The binder covered a surface of a bacterial MmcQ/YjbR family protein, a putative DNA-binding protein, where strands are bordered by loops carrying aromatic and acidic side chains. Every structure and binding effect described here was computed rather than measured.

Target sequence: MDYKALEGLLLGKKGAVLEYPFGPDAAVFKVAGKMFALVAWQEEPLRITLKSDPGEADELRRIFSAIQPGYYMNKNHWNTVTLDGSVPQELLLTMIEASYRLVVKGLRKAEREALG

Starting antibody Fv: VH: EVQLLESGGGLVQPGGSLRLSCAASGFTVRSYTMSWVRQAPGKGLEWVSSISGGRGYVYYADSVKGRFTISRDNSKNTLYLQMNSLRAEDTAVYYCAREPPGKSKSPEDGAVWGQGTTVTVSS VL: QAVLTQPASLSASPGASASLTCTLRSGISVGDFLIYWYQQKPGSPPQYLLRYMSDSDKQQGSGVPSRFSGSKDASANAGILLISGLQSEDEADYYCMIATIPARVFGGGTKLTVL

Computed backbone of the complex, before any changes:
Amino acid sequence: MDYKALEGLLLGKKGAVLEYPFGPDAAVFKVAGKMFALVAWQEEPLRITLKSDPGEADELRRIFSAIQPGYYMNKNHWNTVTLDGSVPQELLLTMIEASYRLVVKGLRKAEREALG
Amino acid sequence: EVQLLESGGGLVQPGGSLRLSCAASGFTVRSYTMSWVRQAPGKGLEWVSSISGGRGYVYYADSVKGRFTISRDNSKNTLYLQMNSLRAEDTAVYYCAREPPGKSKSPEDGAVWGQGTTVTVSS
Amino acid sequence: QAVLTQPASLSASPGASASLTCTLRSGISVGDFLIYWYQQKPGSPPQYLLRYMSDSDKQQGSGVPSRFSGSKDASANAGILLISGLQSEDEADYYCMIATIPARVFGGGTKLTVL
């Protein structure tokens, strides 16, 4: 999957916006001001950092060498996925949706209801 | 003993070029993320560029992207910064730095900074 | 909208404690990031002090006394550098930093004066 396809999937999430708070090489996708994905978009293969439930994060890391702890981020809640073809696309889509939903679940009630 | 020693700074006119070098000893540069960080006179620290350990992915601050090129020579254990199209605002002390690895908690794997090399861009 | 904000200066007495803050901008949660801390004395290069994610994920720099420690204040969205038992040689500039895979961002620095 190329970056433009990945960007489209991420921006397809309700209320998703793209920002570059850390500089031009780190694409940050937010919902209601909270990050749910970070993409090192100039890399080949691409790497995407996603929020996950800690138990699920451990399981995925055990199965896939392309899924590693988010090194600069809270490793209990963030995985970095290398998009080298070894992680099935259906699983990647599931991980993106799960990250988005975890961030939305953590929003204040008013913020969550504003998304609809 | 882990050391970083920068060289190649100097006085240059706007639009000119310089190449900075950072000789490393006591560790293998290929094994670490290496960075250039600069400090303008009387100002704070500003990250300039990094090269990742292993595969050597390169990253740049927005202010230098397209003008500066970071590289390393693993056979010489040396990090470089090629600076082109220099501007007055590039005037600074340039530091070479080693980033600590994410999984190591050992103090010996901590961040290391060189002494810096001064770049002055003036007419 | 700076990513990291540090107070420009802080004063404290010898023997006291200083608490240096590094506040992340709204929408960037301190709970998500390693916070790196550096000390710089006049005329000298920066020196690494420590990094802090949590009490179980932290690293002290080589030769850095244990009276330097890191923490986080989630309600303030801030990383904290605590310096206890202040000594005159602790007078310096202090910088925080966070990293992502492709980027590093420094705070503006805090000048600590020990009076």
């Amino acid at each position: 999957m190329d970056y433009k396809a990945l960007e489209g999937l991420l921006l397809g999430k309700k209320g998703a916006v793209l920002e570059y708070p850390f500089g031009p090489d780190a694409a940050v996708f937010k919902v209601a001001g909270k990050m749910f994905a970070l993409v090192a978009w100039q890399e080949e293969p691409l790497r995407i950092t996603l929020k996950s439930d800690p138990g699920e994060a451990d399981e995925l890391r055990r199965i896939f060498s392309a899924i590693q702890p988010g090194y600069y981020m809270n490793k209990n809640h963030w995985n970095t996925v290398t998009l080298d073809g070894s992680v099935p696309q259906e699983l990647l889509l599931t991980m993106i949706e799960a990250s988005y939903r975890l961030v939305v679940k953590g929003l204040r009630k008013a913020e969550r209801e504003a998304l609809g | 003993e882990v050391q970083l020693l920068e060289s190649g700074g100097g006085l240059v006119q706007p639009g000119g070029s310089l190449r900075l070098s950072c000789a490393a000893s006591g560790f293998t540069v290929r094994s670490y993320t290496m960075s250039w960080v600069r400090q303008a006179p009387g100002k704070g620290l500003e990250w300039v560029s990094s090269i990742s350990g292993g595969r050597g992915y390169v990253y740049y601050a927005d202010s230098v992207k397209g003008r500066f090129t970071i590289s390393r020579d693993n056979s010489k254990n040396t990090l470089y910064l090629q600076m082109n199209s220099l501007r007055a605002e590039d005037t600074a002390v340039y530091y070479c730095a080693r980033e600590p690895p994410g999984k190591s908690k050992s103090p010996e794997d901590g961040a290391v900074w060189g002494q810096g090399t001064t770049v002055t861009v003036s007419s | 909208q700076a990513v990291l904000t540090q107070p420009a200066s802080l004063s404290a007495s010898p023997g006291a404690s200083a608490s240096l803050t590094c506040t992340l901008r709204s929408g960037i949660s301190v709970g998500d990031f390693l916070i790196y801390w550096y000390q710089q004395k006049p005329g000298s290069p920066p020196q690494y002090l420590l990094r802090y994610m949590s009490d179980s994920d932290k690293q002290q720099g080589s030769g850095v006394p244990s009276r330097f420690s890191g923490s986080k204040d989630a309600s303030a969205n801030a990383g904290i550098l605590l310096i206890s038992g202040l000594q005159s040689e602790d007078e310096a500039d202090y910088y925080c930093m966070i990293a992502t895979i492709p980027a590093r961002v420094f705070g503006g620095g805090t000048k600590l004066t020990v009076l």

HC and LC denote the binder's heavy and light chains, each numbered sequentially. Each variant was compared with the parent, meaning the best design up to that point.

## HC T33L + LC D32L

With HC T33L + LC D32L, the binder was predicted to grip the target worse. Leucine replaced a small polar residue in CDR-H1 and an acid in CDR-L1. Neither the start nor this variant could be placed reliably on the target, so contacts could not explain the drop.

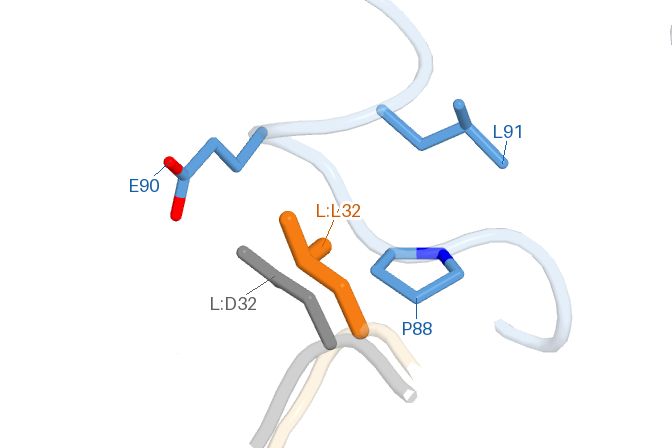
LC D32L near target Pro88, Glu90 and Leu91, with the old binder laid onto the new pose (old side chain gray, new orange, target residues blue). The close-ups each come from a single predicted structure, whose polar contacts are dashed; the text goes by what most predictions agree on, which may be fewer bonds.

## LC D32I

Think of LC D32I as a predicted downgrade to binding. The pose stayed uncertain, but this variant changed LC Asp32 alone, suggesting that a branched hydrophobic side chain was a poor substitute for its carboxylate.

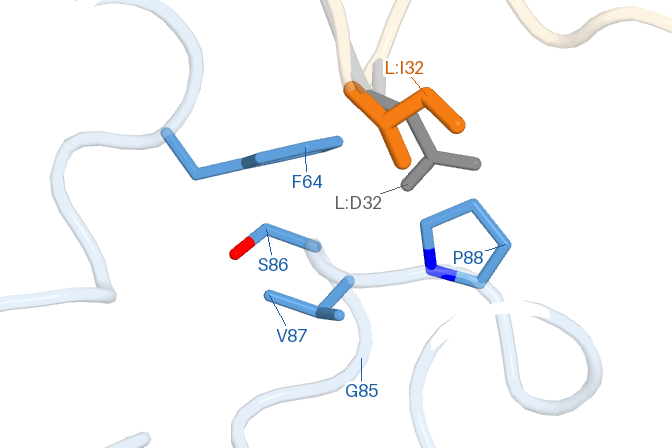
LC D32I near target Phe64, Ser86 and Val87, with the old binder laid onto the new pose.

## HC Y59K + LC D57E

Given HC Y59K + LC D57E, the binder was expected to bind worse. CDR-H2 traded an aromatic ring for a flexible positive charge, while an acid in CDR-L2 grew by one carbon. There was no dependable pose, and the two effects could not be separated.

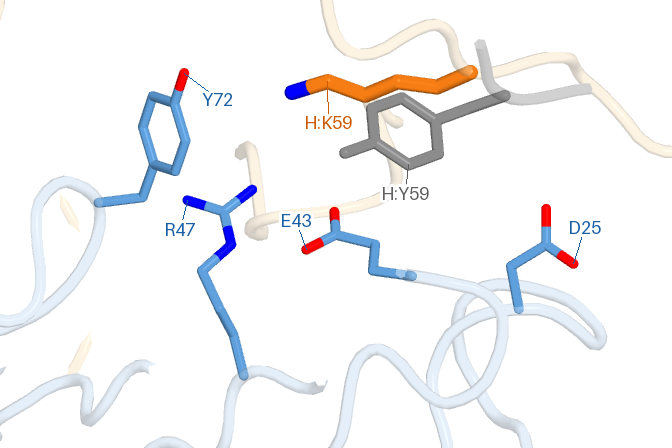
HC Y59K with target Asp25, Glu43, Arg47 and Tyr72.

## HC E99V + LC P102D

With HC E99V + LC P102D, the modelled grip weakened. The pair removed a negative charge from CDR-H3 and put one in place of a CDR-L3 proline. The binder's placement remained too doubtful to show why this hurt.

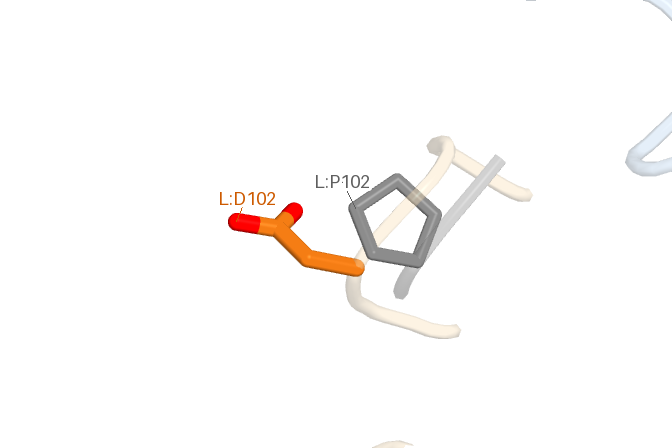
LC P102D, with the old binder laid onto the new pose and no target residue close enough to draw.

## LC D32S

LC D32S counted as a downgrade to computed binding, again without a settled pose. Serine is polar, yet it fell behind just as isoleucine had. Aspartate's charge or shape may therefore have mattered beyond simple polarity.

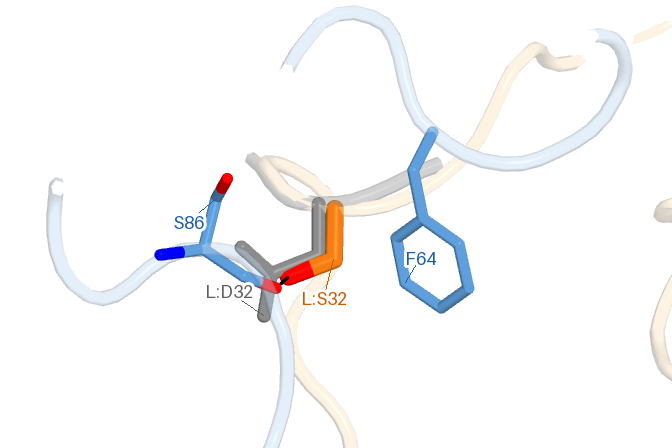
LC D32S near target Phe64 and Ser86, with the old binder laid onto the new pose.

## LC F33L

Once given LC F33L, the binder was predicted to bind less well. Leucine kept this CDR-L1 position hydrophobic but lacked the broad, flat ring. That was a plausible cost, though no trustworthy contacts were available to confirm it.

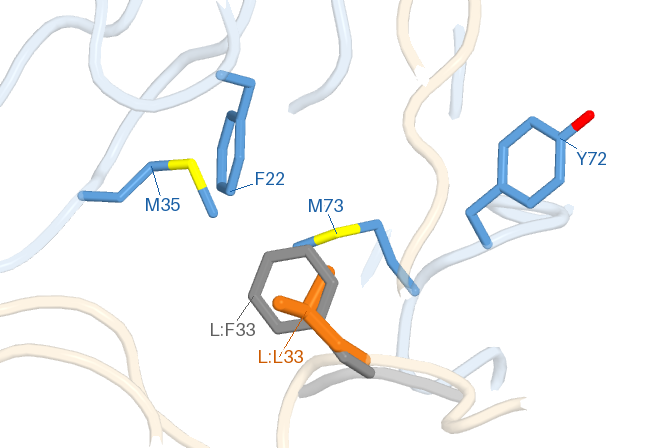
LC F33L with target Phe22, Met35, Tyr72 and Met73.

## LC A99F

With LC A99F, the predicted hold on the target was poorer. A bulky ring in place of a methyl group may have crowded CDR-L3, but the pose was unresolved. The starting design remained the parent.

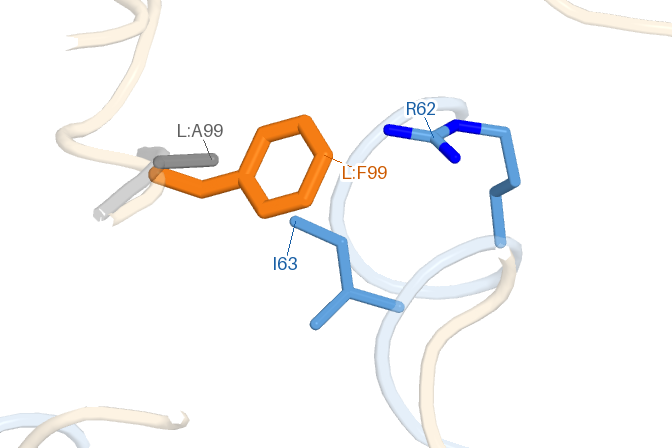
LC A99F near target Arg62 and Ile63, with the old binder laid onto the new pose.

## HC G102L

Think of HC G102L as a large upgrade to predicted binding. The complex now had a well-defined pose, in which HC Leu102 of CDR-H3 lay against the target's loop residues Tyr71 and Tyr72. Glycine had no side chain to offer those rings, so leucine probably supplied a hydrophobic anchor, and it may also have limited the loop's flexibility. This variant became the parent.

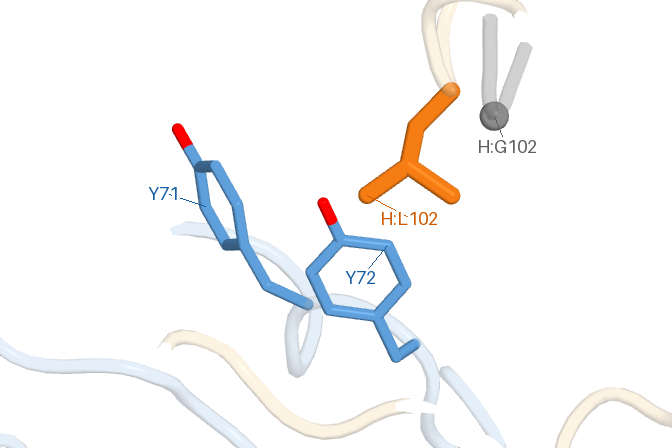
HC G102L with target Tyr71 and Tyr72.

## LC T100V

Given LC T100V, the binder was expected to bind about the same. Valine is close to threonine in shape, and both rested on target Phe22 and Leu38.

Elsewhere, HC Tyr59 shifted from target Asp25 to Glu43, and LC Arg25 reached target Pro21. HC Arg55 lost its hydrogen bond to the target's Glu44 backbone, and LC Ile101 left target Ala40. These changes apparently balanced out, and the parent was kept.

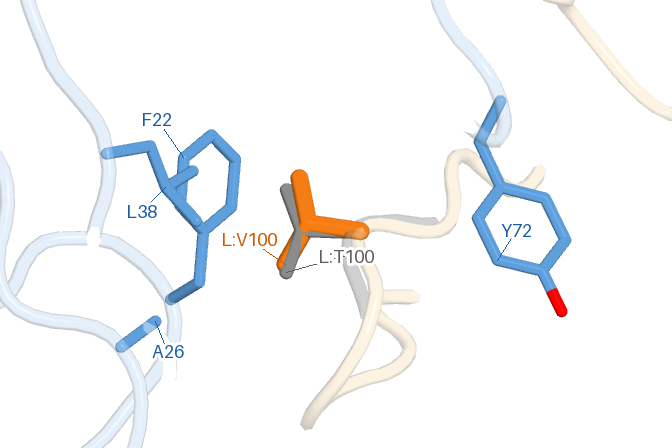
LC T100V with target Phe22, Ala26, Leu38 and Tyr72.

## LC P102A

With LC P102A, the binder was predicted to grip better. This CDR-L3 proline had touched target Asp25, Ala26 and Ala40, and alanine kept Asp25 and Ala26. Next door, LC Ile101 exchanged target Tyr72 for Leu38, while LC Arg104 settled against that tyrosine. Removing proline's rigid ring may have let the loop seat its other side chains more comfortably. The substitution was carried forward.

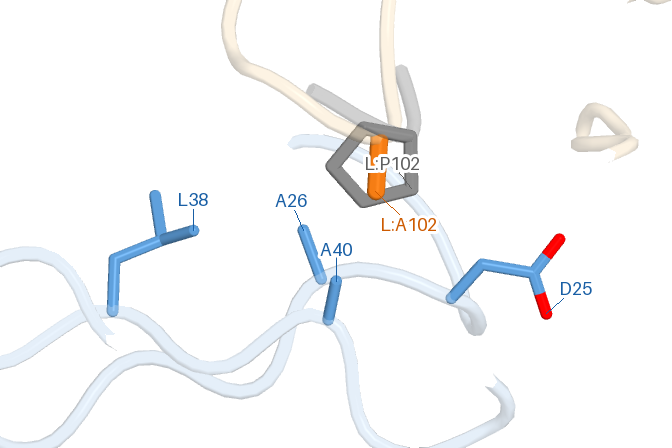
LC P102A with target Asp25, Ala26, Leu38 and Ala40.

## LC R104P

LC R104P amounted to a severe downgrade in modelled binding. Arginine had both hydrogen-bonded to target Tyr72 and leaned on it, whereas proline made no lasting contact. Also lost were the backbone hydrogen bond from HC Tyr60 to target Asp25, and the contacts of HC Lys65 with target Pro24 and LC Ala103 with target Phe22. Such scattered losses suggested that proline had also distorted the loop. The parent stood.

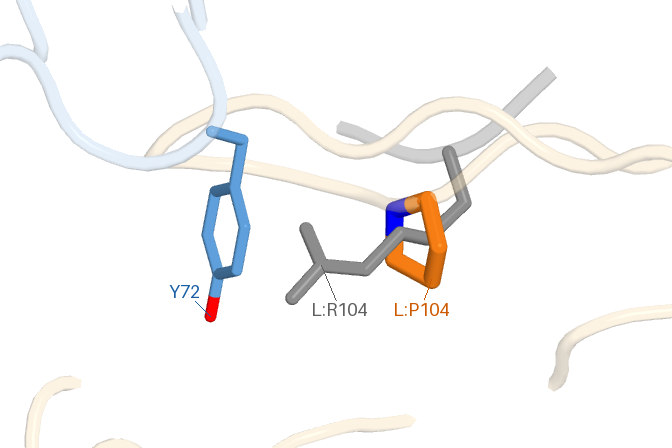
LC R104P with target Tyr72.

## LC T100R + V105T

Given LC T100R + V105T, the binder was expected to bind far worse. In the parent, both positions had touched target Phe22, and LC Thr100 had also met target Leu38. The variant no longer had a reliable pose. A long charged side chain and a new hydroxyl probably suited this nonpolar patch poorly, though neither could be blamed individually. Both were dropped.

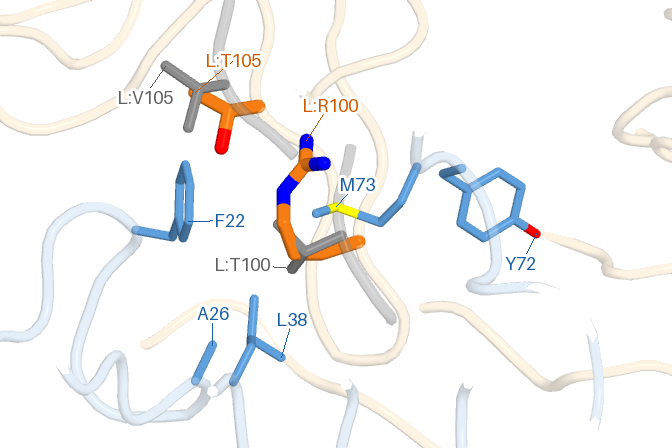
LC T100R + V105T with target Phe22, Ala26, Leu38, Tyr72 and Met73.

## HC G56T

With HC G56T, the computed grip was much weaker. Neither residue made steady contact with the target, and the only contact change was that LC Ile101 regained target Tyr72, which did not explain the result. CDR-H2 may have needed a backbone shape that glycine adopts easily and threonine resists. Glycine stayed.

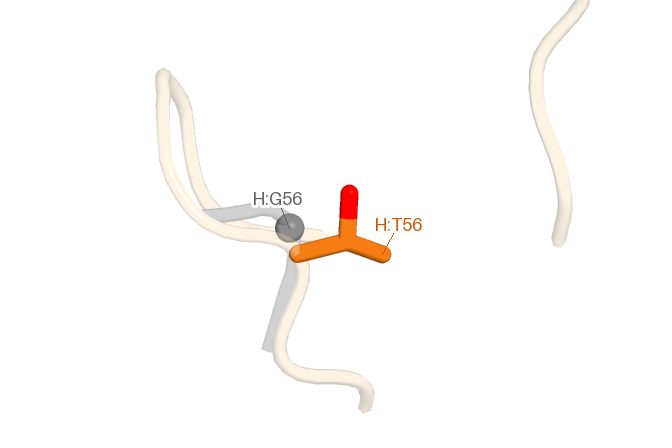
HC G56T, with no target residue close enough to draw.

## HC V58T + LC T100V

Think of HC V58T + LC T100V as an upgrade to predicted binding. HC Thr58 only grazed target Asp25, as valine had, and LC Val100 kept threonine's contacts with target Phe22 and Leu38. LC Phe33 lost target Met35, and LC Ile101 lost target Leu38 and Ala40, so the contacts did not account for the gain.

LC T100V alone had been roughly neutral in an earlier parent. That hinted at a role for HC Thr58 or for the combined background, but HC V58T was never tested alone. The pair entered the parent together.

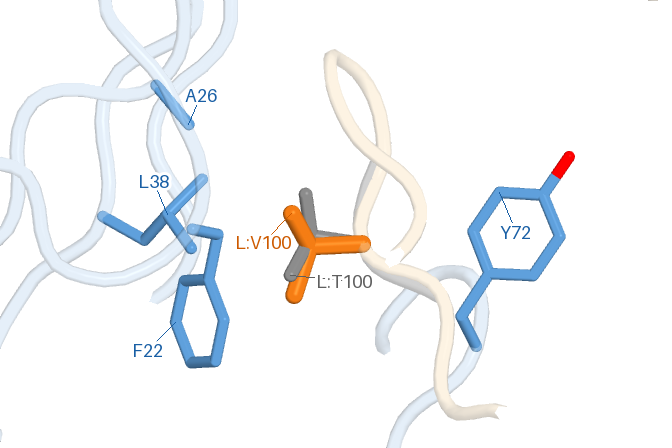
LC T100V with target Phe22, Ala26, Leu38 and Tyr72.

## HC K105N + LC I28F

Given HC K105N + LC I28F, the binder was predicted to bind much as before. HC position 105 had no stable target contact with either side chain. LC Ile28 had touched target Phe22, and the larger phenylalanine also reached target Pro21, Lys30 and Met35, while LC Leu34 stopped packing against target Tyr72. Wider coverage at one spot may have been offset at the other, and neither substitution was kept.

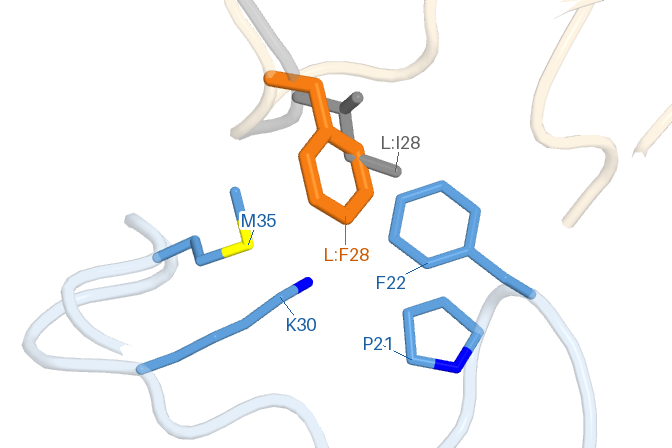
LC I28F with target Pro21, Phe22, Lys30 and Met35.

## The overall picture

The best design carried HC V58T + G102L and LC T100V + P102A. It had a confidently modelled interface and far better predicted binding than the start.

Its sequence: VH: EVQLLESGGGLVQPGGSLRLSCAASGFTVRSYTMSWVRQAPGKGLEWVSSISGGRGYTYYADSVKGRFTISRDNSKNTLYLQMNSLRAEDTAVYYCAREPPLKSKSPEDGAVWGQGTTVTVSS VL: QAVLTQPASLSASPGASASLTCTLRSGISVGDFLIYWYQQKPGSPPQYLLRYMSDSDKQQGSGVPSRFSGSKDASANAGILLISGLQSEDEADYYCMIAVIAARVFGGGTKLTVL

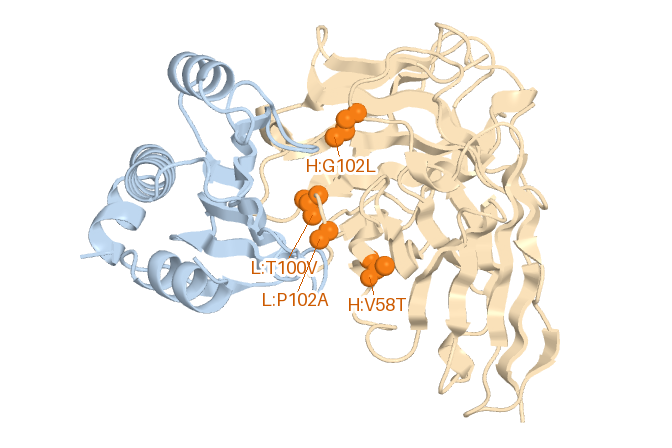
The whole final complex, with the target pale blue, the binder pale orange and side chains that differ from the start as orange spheres.

The predictions favored covering two aromatic patches on the target. At target Tyr71 and Tyr72, the clearest preference was for a hydrophobic leucine at HC 102, with HC Glu99 and LC Arg104 hydrogen-bonding to Tyr72. Around target Phe22, the best design placed a nonpolar cluster that included LC Ile28, Phe33, Val100 and Val105. Alanine was preferred to proline at LC 102.

Polar contacts completed the site. LC Asp32 hydrogen-bonded to target Trp78, HC Tyr59 did so to target Glu43, and HC Lys65 formed a salt bridge with target Asp25.

The predictions argued for keeping aspartate at LC 32, the ring at LC 33, a small residue at LC 99 and glycine at HC 56. They argued against proline at LC 104 and against adding charge and polarity together beside target Phe22.